# Fitting a nanobody to zebrafish NUDT18

The surface this nanobody covers on NUDT18, an 8-oxo-dGDP phosphatase from zebrafish, is built from helices, strands and loops. Acidic and basic side chains lie close together there, mixed with isoleucines and a tryptophan.

Target sequence: MDSQSSILEENLEKILRGEGLEFDSVAEQVDPVTLRKNVCYIVGAVIFNSKEEVLMVQEAKRECYGRWYLPAGRMEECESILEALQREVREEAGIDCQPITLLLVQEQGPRWVRFIFLAEETGGSLKTTAEADDESLQAHWWDRKSPLPLRAHDILSLIDAGLKYRRNPWFPVTQPVDFPCHVVCQRLFLTFISSRADADDRLWLLMSNNNTSHHPRLPIVVSFRTYISKAVSKLIEDCMPSSYISVHIRGILGVQHNGRIPGKTDGICFNTLVLLENTEEGAEIGSPPSLETDCYRWQEVTNQGLKAKIIERIKDGSVLPFQSL

Starting nanobody: QVQLQESGGGLVQAGGSLRLSCTTSGFTFSYYAMSWFRQAPGEEREFVGAISGSGGRTYYADSVKGRFTISRDNAKNTFYLQMNSLKTEDTAVYYCAKDIFGYSYGLTEEYFDYWGQGTQVTVSS

Structure prediction before any mutation:
Amino acid sequence: MDSQSSILEENLEKILRGEGLEFDSVAEQVDPVTLRKNVCYIVGAVIFNSKEEVLMVQEAKRECYGRWYLPAGRMEECESILEALQREVREEAGIDCQPITLLLVQEQGPRWVRFIFLAEETGGSLKTTAEADDESLQAHWWDRKSPLPLRAHDILSLIDAGLKYRRNPWFPVTQPVDFPCHVVCQRLFLTFISSRADADDRLWLLMSNNNTSHHPRLPIVVSFRTYISKAVSKLIEDCMPSSYISVHIRGILGVQHNGRIPGKTDGICFNTLVLLENTEEGAEIGSPPSLETDCYRWQEVTNQGLKAKIIERIKDGSVLPFQSL
Amino acid sequence: QVQLQESGGGLVQAGGSLRLSCTTSGFTFSYYAMSWFRQAPGEEREFVGAISGSGGRTYYADSVKGRFTISRDNAKNTFYLQMNSLKTEDTAVYYCAKDIFGYSYGLTEEYFDYWGQGTQVTVSS
């Protein structure tokens, strides 16, 4: 039993479970992001009562005054993502909540990210018009059928996703985990699968050849001035020939954030599942694409239990959706 | 190049049955959930149902649950919609769609990257 292989396999299992990993020193070579200076994080909540009515707030802001939306708002300094969610729901709707799972992560450059949660009411009372303030005018449970003047219609698909998850979850519960990060980045769970008609699939992971580490690590790509998802495509373009390989960003396995030290821990690490597929018809490819750099290498997953979990996640499991707007 | 092609549409009396097929090529079919959508004239596309990559999980819109069944044959790169107890409100163009995320069961078009051209189903009273 190789101790480096055992550590890697434990770390891969943690990523698959959404538990996260401590962020290593490689990311220290880039300037930290700072909340409200060069990144903006939004939290939003889908909350249902026992009648499957959804919690809505009436906007007090001048540009959308009197229109209705989900409880949502900007994350503040020194908050975790979950703390920001609970604060926004309390301020806008008067409701205490317990987050259940992320439903969706959305991004819009530069460095704008929105986290949509399914959550459950745990206390408080609906804000009334007598309690109207600059945060909101009031809150109501909406039956999702009666006419209601919406601030925007983008929330309809979010409400529907929340309802479907509530009734029939399609990915594991995913919540942000408390790990500091100084940049907006992705740790890549990047897979290549070789399929043959008469044999089991073979599976490789892309590993970093980080000179400062004693054991293999998953690659980290940092987002600078473009969409977060574009950083993955850039890595692929830079390090491997792509004439017969499709790249599929399947989604997020986990989210790491801490936020405790403004300007130092305001970053986010997404643990991102990426699938490479062979698009060449009529031929089987027994090995992954050659790498045009020594910064990375392919590691075959030979542990059959771990391989089976990863392939099951690809075929029948699910990941948290990650949308570029 | 990814291709999806629906077949099996037609005219059927209310209470009747119809089976749609979607044949696929250009991707590893078993790694992706597949979905059926439908669109009546003048309306937006509506989610009908989804099936996971192995076929072990299915999900249906409330309007069709209990009447429609989705299945897949990964050896033939094909999945199916069995429609029973058809109603006039089931009249629509039916589309198959490939899930971007593999197993998201997303209900709206932004979760799907490839679509077939559609097949017409008409349910007469």
């Amino acid at each position: 039993m190789d101790s480096q292989s055992s550590i890697l396999e434990e770390n891969l299992e943690k990523i698959l479970r959404g538990e996260g990993l401590e962020f290593d020193s490689v990311a220290e070579q880039v300037d930290p992001v700072t909340l409200r200076k060069n990144v903006c994080y939004i939290v939003g909540a889908v909350i249902f009562n026992s009648k499957e009515e959804v919690l809505m707030v009436q906007e007090a802001k001048r540009e959308c005054y009197g229109r209705w939306y989900l409880p949502a708002g900007r994350m503040e300094e020194c908050e975790s993502i979950l703390e920001a969610l609970q604060r926004e729901v309390r301020e806008e709707a008067g409701i205490d909540c317990q987050p259940i799972t992320l439903l969706l992560v959305q991004e819009q450059g530069p460095r704008w990210v929105r986290f949509i949660f399914l959550a459950e009411e745990t206390g408080g009372s609906l804000k009334t018009t007598a309690e109207a303030d600059d945060e909101s005018l009031q809150a109501h449970w909406w039956d999702r059928k009666s006419p209601l003047p919406l601030r925007a219609h983008d929330i309809l698909s979010l409400i529907d996703a929340g309802l479907k998850y509530r009734r029939n979850p399609w990915f594991p519960v995913t919540q942000p985990v408390d790990f500091p990060c100084h940049v907006v980045c992705q740790r890549l769970f990047l897979t290549f699968i070789s399929s043959r008609a008469d044999a089991d699939d073979r599976l490789w992971l892309l590993m970093s050849n980080n000179n400062t580490s004693h054991h293999p690590r998953l690659p980290i790509v940092v987002s600078f001035r473009t969409y977060i998802s574009k950083a993955v495509s850039k890595l692929i373009e830079d390090c491997m020939p792509s004439s017969y390989i499709s790249v599929h960003i399947r989604g997020i396995l986990g989210v790491q954030h801490n936020g405790r030290i403004p300007g130092k821990t305001d970053g986010i690490c997404f643990n991102t599942l990426v699938l490479l597929e062979n698009t060449e018809e009529g031929a089987e490819i027994g090995s992954p694409p050659s790498l045009e750099t020594d910064c990375y290498r392919w590691q075959e997953v030979t542990n059959q239990g771990l391989k089976a979990k990863i392939i099951e996640r690809i075929k029948d499991g699910s990941v948290l959706p990650f949308q570029s707007l | 190049q990814v291709q999806l092609q629906e077949s099996g549409g037609g005219l059927v009396q209310a209470g009747g049955s119809l089976r749609l097929s979607c044949t696929t090529s250009g991707f590893t079919f078993s790694y992706y959930a597949m979905s059926w959508f439908r669109q009546a004239p003048g309306e937006e596309r509506e989610f009908v149902g989804a099936i996971s990559g192995s076929g072990g999980r299915t999900y249906y819109a409330d309007s069709v649950k209990g009447r429609f069944t989705i299945s897949r044959d990964n050896a033939k790169n094909t999945f199916y919609l069995q429609m029973n107890s058809l109603k006039t409100e089931d009249t629509a163009v039916y589309y198959c769609a490939k899930d971007i995320f593999g197993y998201s069961y997303g209900l709206t078009e932004e979760y799907f990257d490839y679509w077939g051209q559609g097949t017409q189903v008409t349910v007469s009273s």

All structures and effects on binding described here come from computation, not laboratory measurement. Residues are numbered sequentially along each chain, without an antibody numbering scheme.

At the start, binder Y31 in CDR1 rests against target I193, I314 and K315, while binder Y32 hydrogen-bonds to target H248 and E277. CDR2 meets target K315 and D316, and CDR3 reaches target W170. Each mutant is made from the running best and compared with it.

## Tyrosines of CDR3 and CDR1

With Y105F, would the binder hold the target more firmly? No, the predicted hold is about as firm as before. Binder Y105 lies against target W170. Phenylalanine, lacking the hydroxyl, keeps that contact and adds the nonpolar target residues L104, A161 and P321. Contacts shift elsewhere too, and binder Y32 loses its hydrogen bond to target E277, so gains and losses may cancel. The starting design stays.

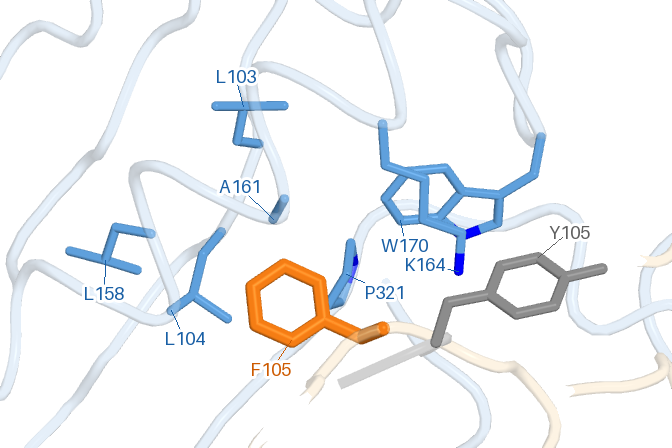
Y105F near target W170, A161 and P321, with the old binder overlaid on the new pose, the old side chain gray, the new one orange and target residues blue. In every panel, a dashed line is a polar contact in that particular model; the text counts only contacts that most of the models share.

Is the mutant combining Y32T, S104I and L107V an improvement on the running best? No, it is predicted to be a large step backward. Beforehand, binder Y32 contacts target H248, R250 and E277, binder S104 grazes target W170, and binder L107 leans on target D160. The mutant cannot be placed reliably on the target, so its contacts are unknown. Threonine is probably too short to replace the tyrosine, but any of the three mutations could contribute. None is kept.

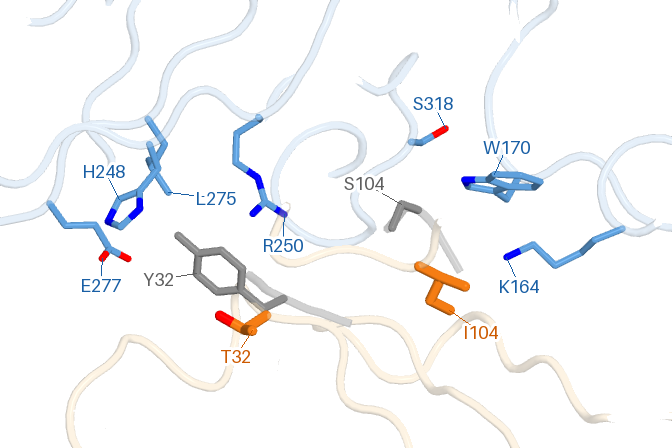
Y32T and S104I, with target H248, R250, E277 and W170.

## CDR2 and the flank of CDR3

Do G56R, Y59D and T108K together improve binding, or are they a liability? They improve predicted binding greatly. Binder G56 only brushes target D316, whereas arginine reaches both E312 and D316 on that target helix and forms salt bridges. Binder D59 replaces the tyrosine's packing against target K164 with another salt bridge. Binder T108 skims target S157, and its replacement finds no lasting partner.

Matching charges plausibly outweigh the losses, which include a salt bridge from binder D62 to target R167, though this mutant cannot apportion the credit. All three mutations are carried forward.

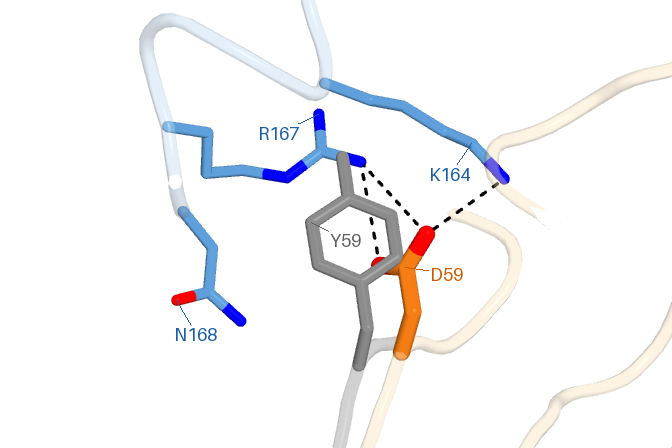
Y59D beside target K164, R167 and N168.

Does a mutant with D59Y and K108T bind less or more avidly than the running best? Probably less avidly, according to the prediction. These reversions leave G56R as the only change from the start. Binder Y59 returns to packing against target K164 without a salt bridge, and binder T108 again skims target S157. The lost charge pair may matter, even though binder D62 regains target R167, but the two effects are not separated. The running best keeps D59 and K108.

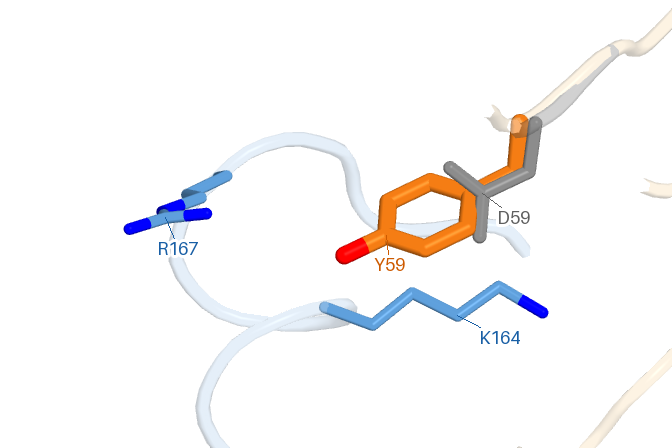
D59Y with target K164 and R167.

## The CDR1 edge

If T28K goes into the binder, is the complex more or less stable? It is modelled as more stable. Binder T28 hydrogen-bonds to target E277, while the lysine makes only glancing contact with target I193, S195 and E277. These contacts do not explain the gain, although a positive charge near the glutamate might help. T28K joins the running best.

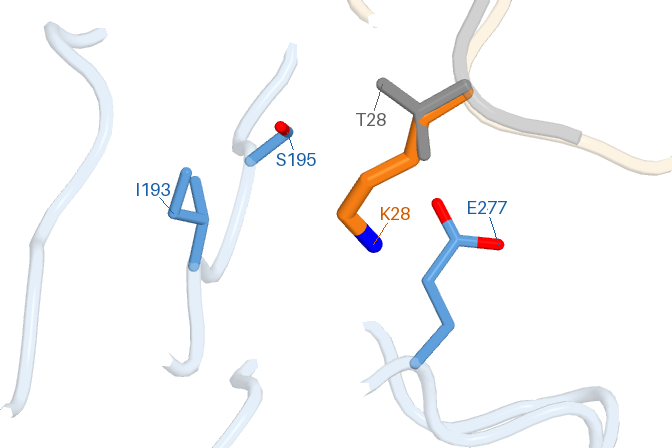
T28K near target I193, S195 and E277.

Would you expect S30K with K108T to improve, impair or maintain binding? The pair impairs predicted binding. Binder S30 sits at the fringe of target K315. Lysine there forms a salt bridge to target D201 but also presses against the like-charged K315, and binder F101 loses its backbone hydrogen bond to target R250. Binder T108 merely regains light contact with target S157. Repulsion between the lysines is a reasonable but unproven explanation, and both mutations are dropped.

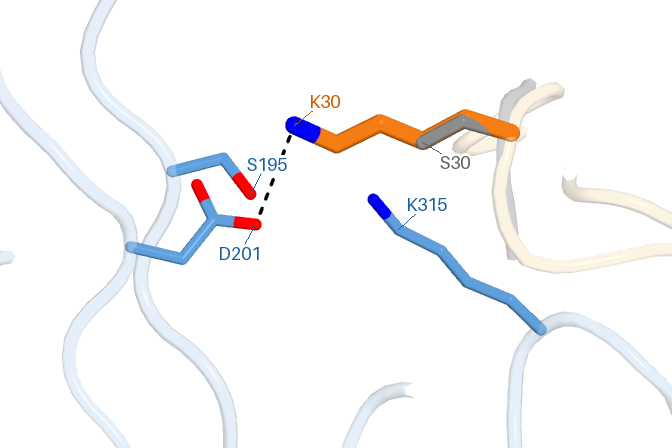
S30K with target S195, D201 and K315.

Would S30D give the binder a firmer grip? No, the computed grip is about the same. Aspartate turns the serine's faint contact with target K315 into packing and a salt bridge. However, binder S54 stops packing against that lysine, and binder F101 again loses its bond to target R250. The new pair may only repay what is lost, and S30 stays.

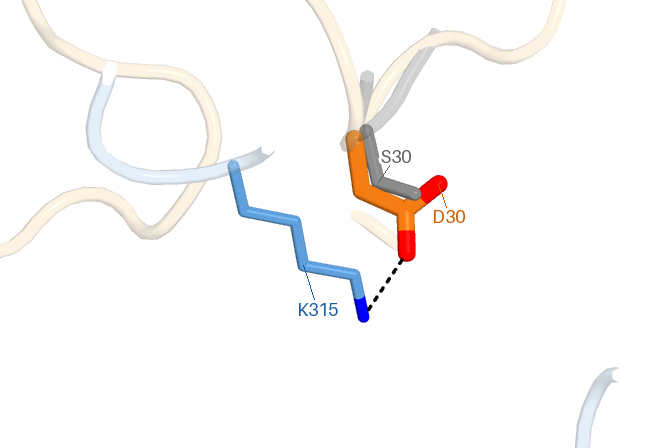
S30D beside target K315.

## Along CDR3

Does the mutant carrying L107E and K108T improve on the running best? No, the two are predicted to be roughly equal. Binder L107 now scarcely reaches target S157, whereas glutamate forms salt bridges with target K164 and R167. Neither residue at binder position 108 has a steady partner. Charged groups must shed water to pair up, which may be why the new bridges bring no clear benefit. Neither mutation is adopted.

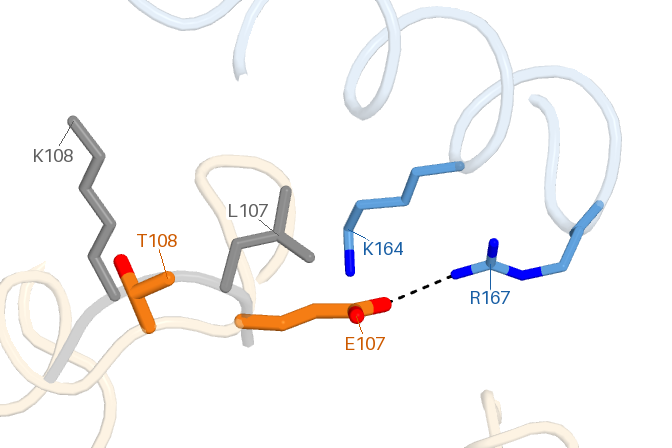
L107E and K108T with target K164 and R167, the old binder overlaid on the new pose.

Is D59Y combined with K98R a help or a liability? It helps, improving predicted binding. Binder K98 hardly meets target H248, but arginine, with its longer reach and broad charged tip, forms a salt bridge to target E277. Binder Y59 gives up the salt bridge to target K164 and packs against it instead.

Because D59Y earlier belongs to a mutant that probably fares worse, K98R is the likelier source of the gain, although it is not tested alone. Both mutations enter the running best.

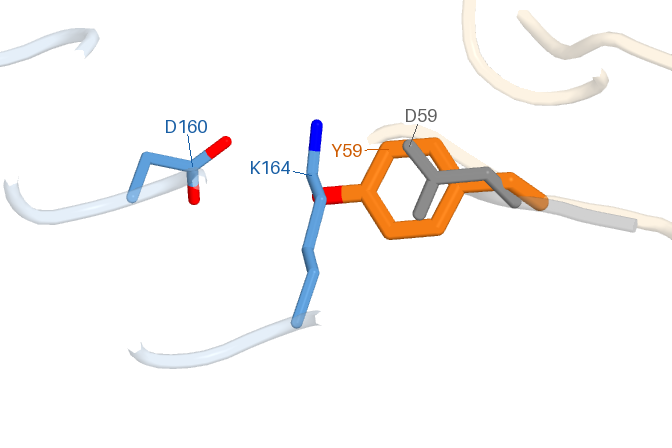
D59Y near target D160 and K164.

Does the F101W mutant bind less or more avidly than the running best? About equally avidly, in the model. Binder F101 lightly touches target I249 and R250, and the larger tryptophan ring settles against I249. Meanwhile, binder Y105 loses contact with target K164. The extra nonpolar surface brings no evident net advantage, so F101 remains.

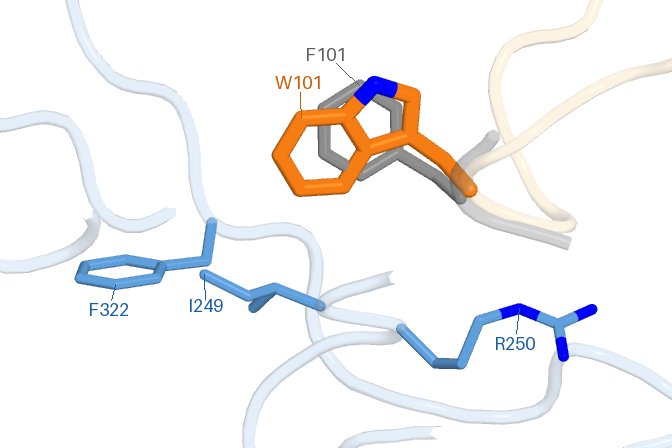
F101W with target I249, R250 and F322.

## The loops and neighboring framework

With K28Q, S54G and R56K in the binder, is the complex more or less stable? Its predicted stability is about equal. Binder Q28 keeps the lysine's packing against target I193 and adds hydrogen bonds to that residue's backbone and to target S195. Binder G54 loses the serine side chain but bonds to target K315 and D316 through its backbone. Binder K56 retains the salt bridge to target E312, while the one to D316 gives way to packing and a backbone hydrogen bond. Largely the same partners stay engaged, which may explain the tolerance. The running best is unchanged.

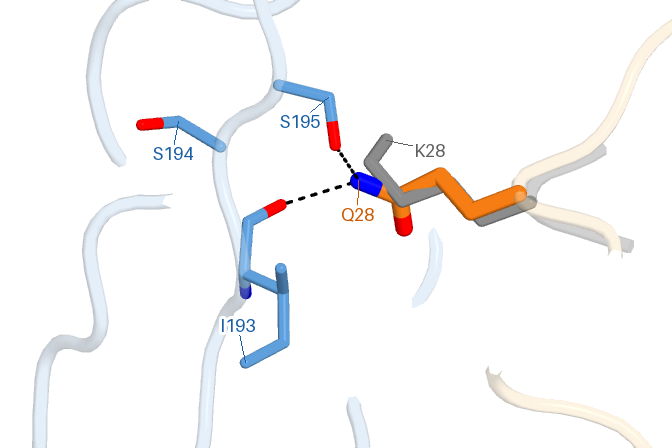
K28Q beside target I193, S194 and S195.

Are K65E and F101W together likely to improve, impair or maintain binding? They are expected to maintain it. Binder K65, in the framework, has no regular partner, while glutamate pairs with target R167. Binder W101 this time lies against target F322 and Q323, in place of the phenylalanine's light contact with target I249 and R250. Binder R56 loses its salt bridge to target D316, perhaps offsetting these additions. Neither mutation is kept.

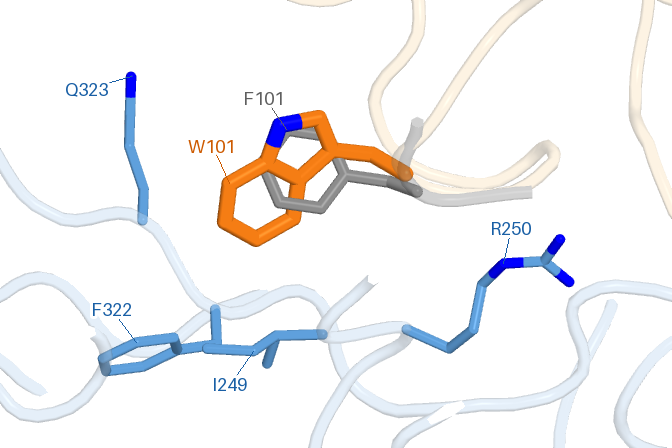
F101W with target I249, R250, F322 and Q323.

Would K65E alone make the binder hold on more firmly? No, the modelled hold is much as before. Here neither lysine nor glutamate makes lasting contact with the target, suggesting that the bridge to target R167 in the previous mutant is not dependable. The binder keeps K65.

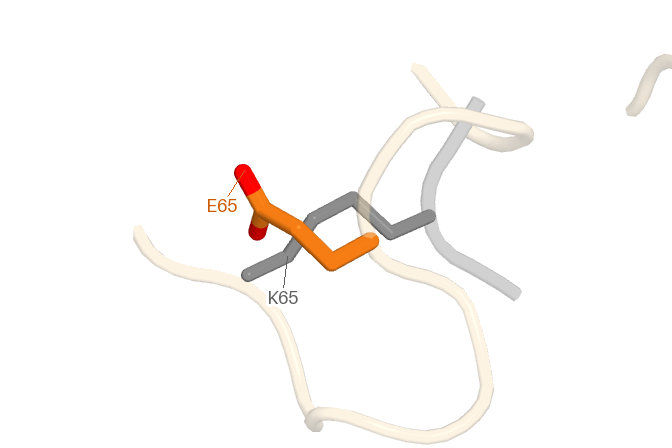
K65E, with no target residue close enough to be drawn.

Is K108T by itself an improvement on the running best? No, it is predicted to be roughly equal. Neither side chain engages the target consistently. This hints that the accompanying mutations drive the earlier gains and losses involving binder position 108, although those arise in different backgrounds. K108 stays.

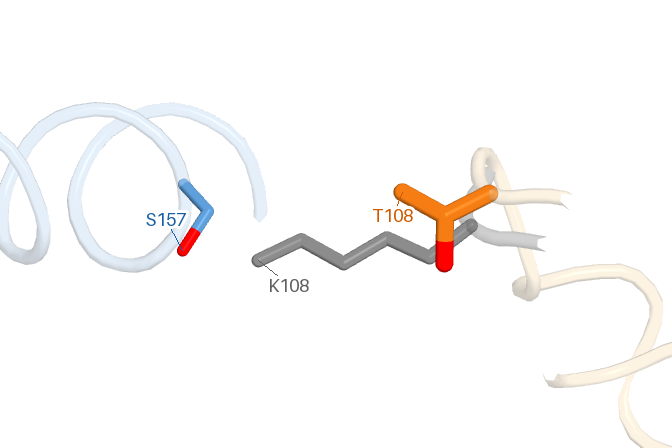
K108T with target S157.

## The whole interface

The best design overall carries T28K, G56R, K98R and T108K, with binder position 59 back at its original tyrosine. It is predicted to bind far better than the starting nanobody, and its interface is modelled with confidence.

Final sequence: QVQLQESGGGLVQAGGSLRLSCTTSGFKFSYYAMSWFRQAPGEEREFVGAISGSGRRTYYADSVKGRFTISRDNAKNTFYLQMNSLKTEDTAVYYCARDIFGYSYGLKEEYFDYWGQGTQVTVSS

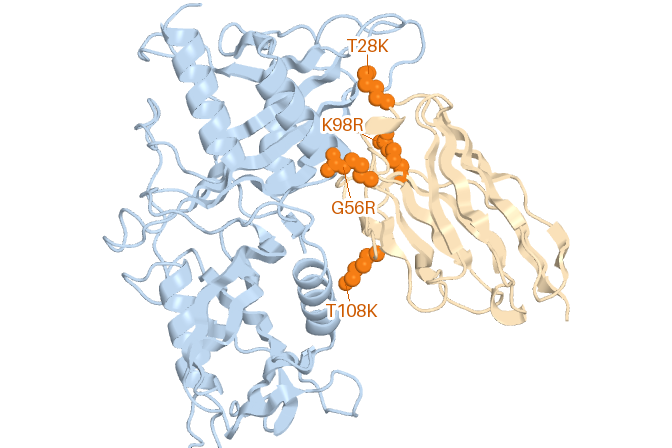
The final complex, with the target pale blue, the binder pale orange and side chains that differ from the start shown as orange spheres.

The predictions favor a binder with tyrosines at the heart of its contacts and positive charges facing the target's acidic residues. Binder Y31 lies among target I193, I311, I314 and K315, and binder Y32 hydrogen-bonds to target H248 and E277. The backbone of binder G53 and S54 holds target K315, and either tyrosine or phenylalanine at binder position 105 covers target W170.

A long basic side chain suits binder position 56, opposite target E312 and D316, and arginine appears to suit binder position 98, opposite target E277, though both gains come from combined mutations. Lysine is favored over threonine at binder position 28, with glutamine tolerated in combination. Binder position 59 can meet target K164 with either tyrosine or aspartate.

The predictions argue against changing binder Y32, S104 and L107 together as tried here, and probably against lysine at binder position 30, beside target K315. Extra salt bridges from binder positions 30, 65 or 107, or a larger ring at 101, add contacts without a clear predicted gain.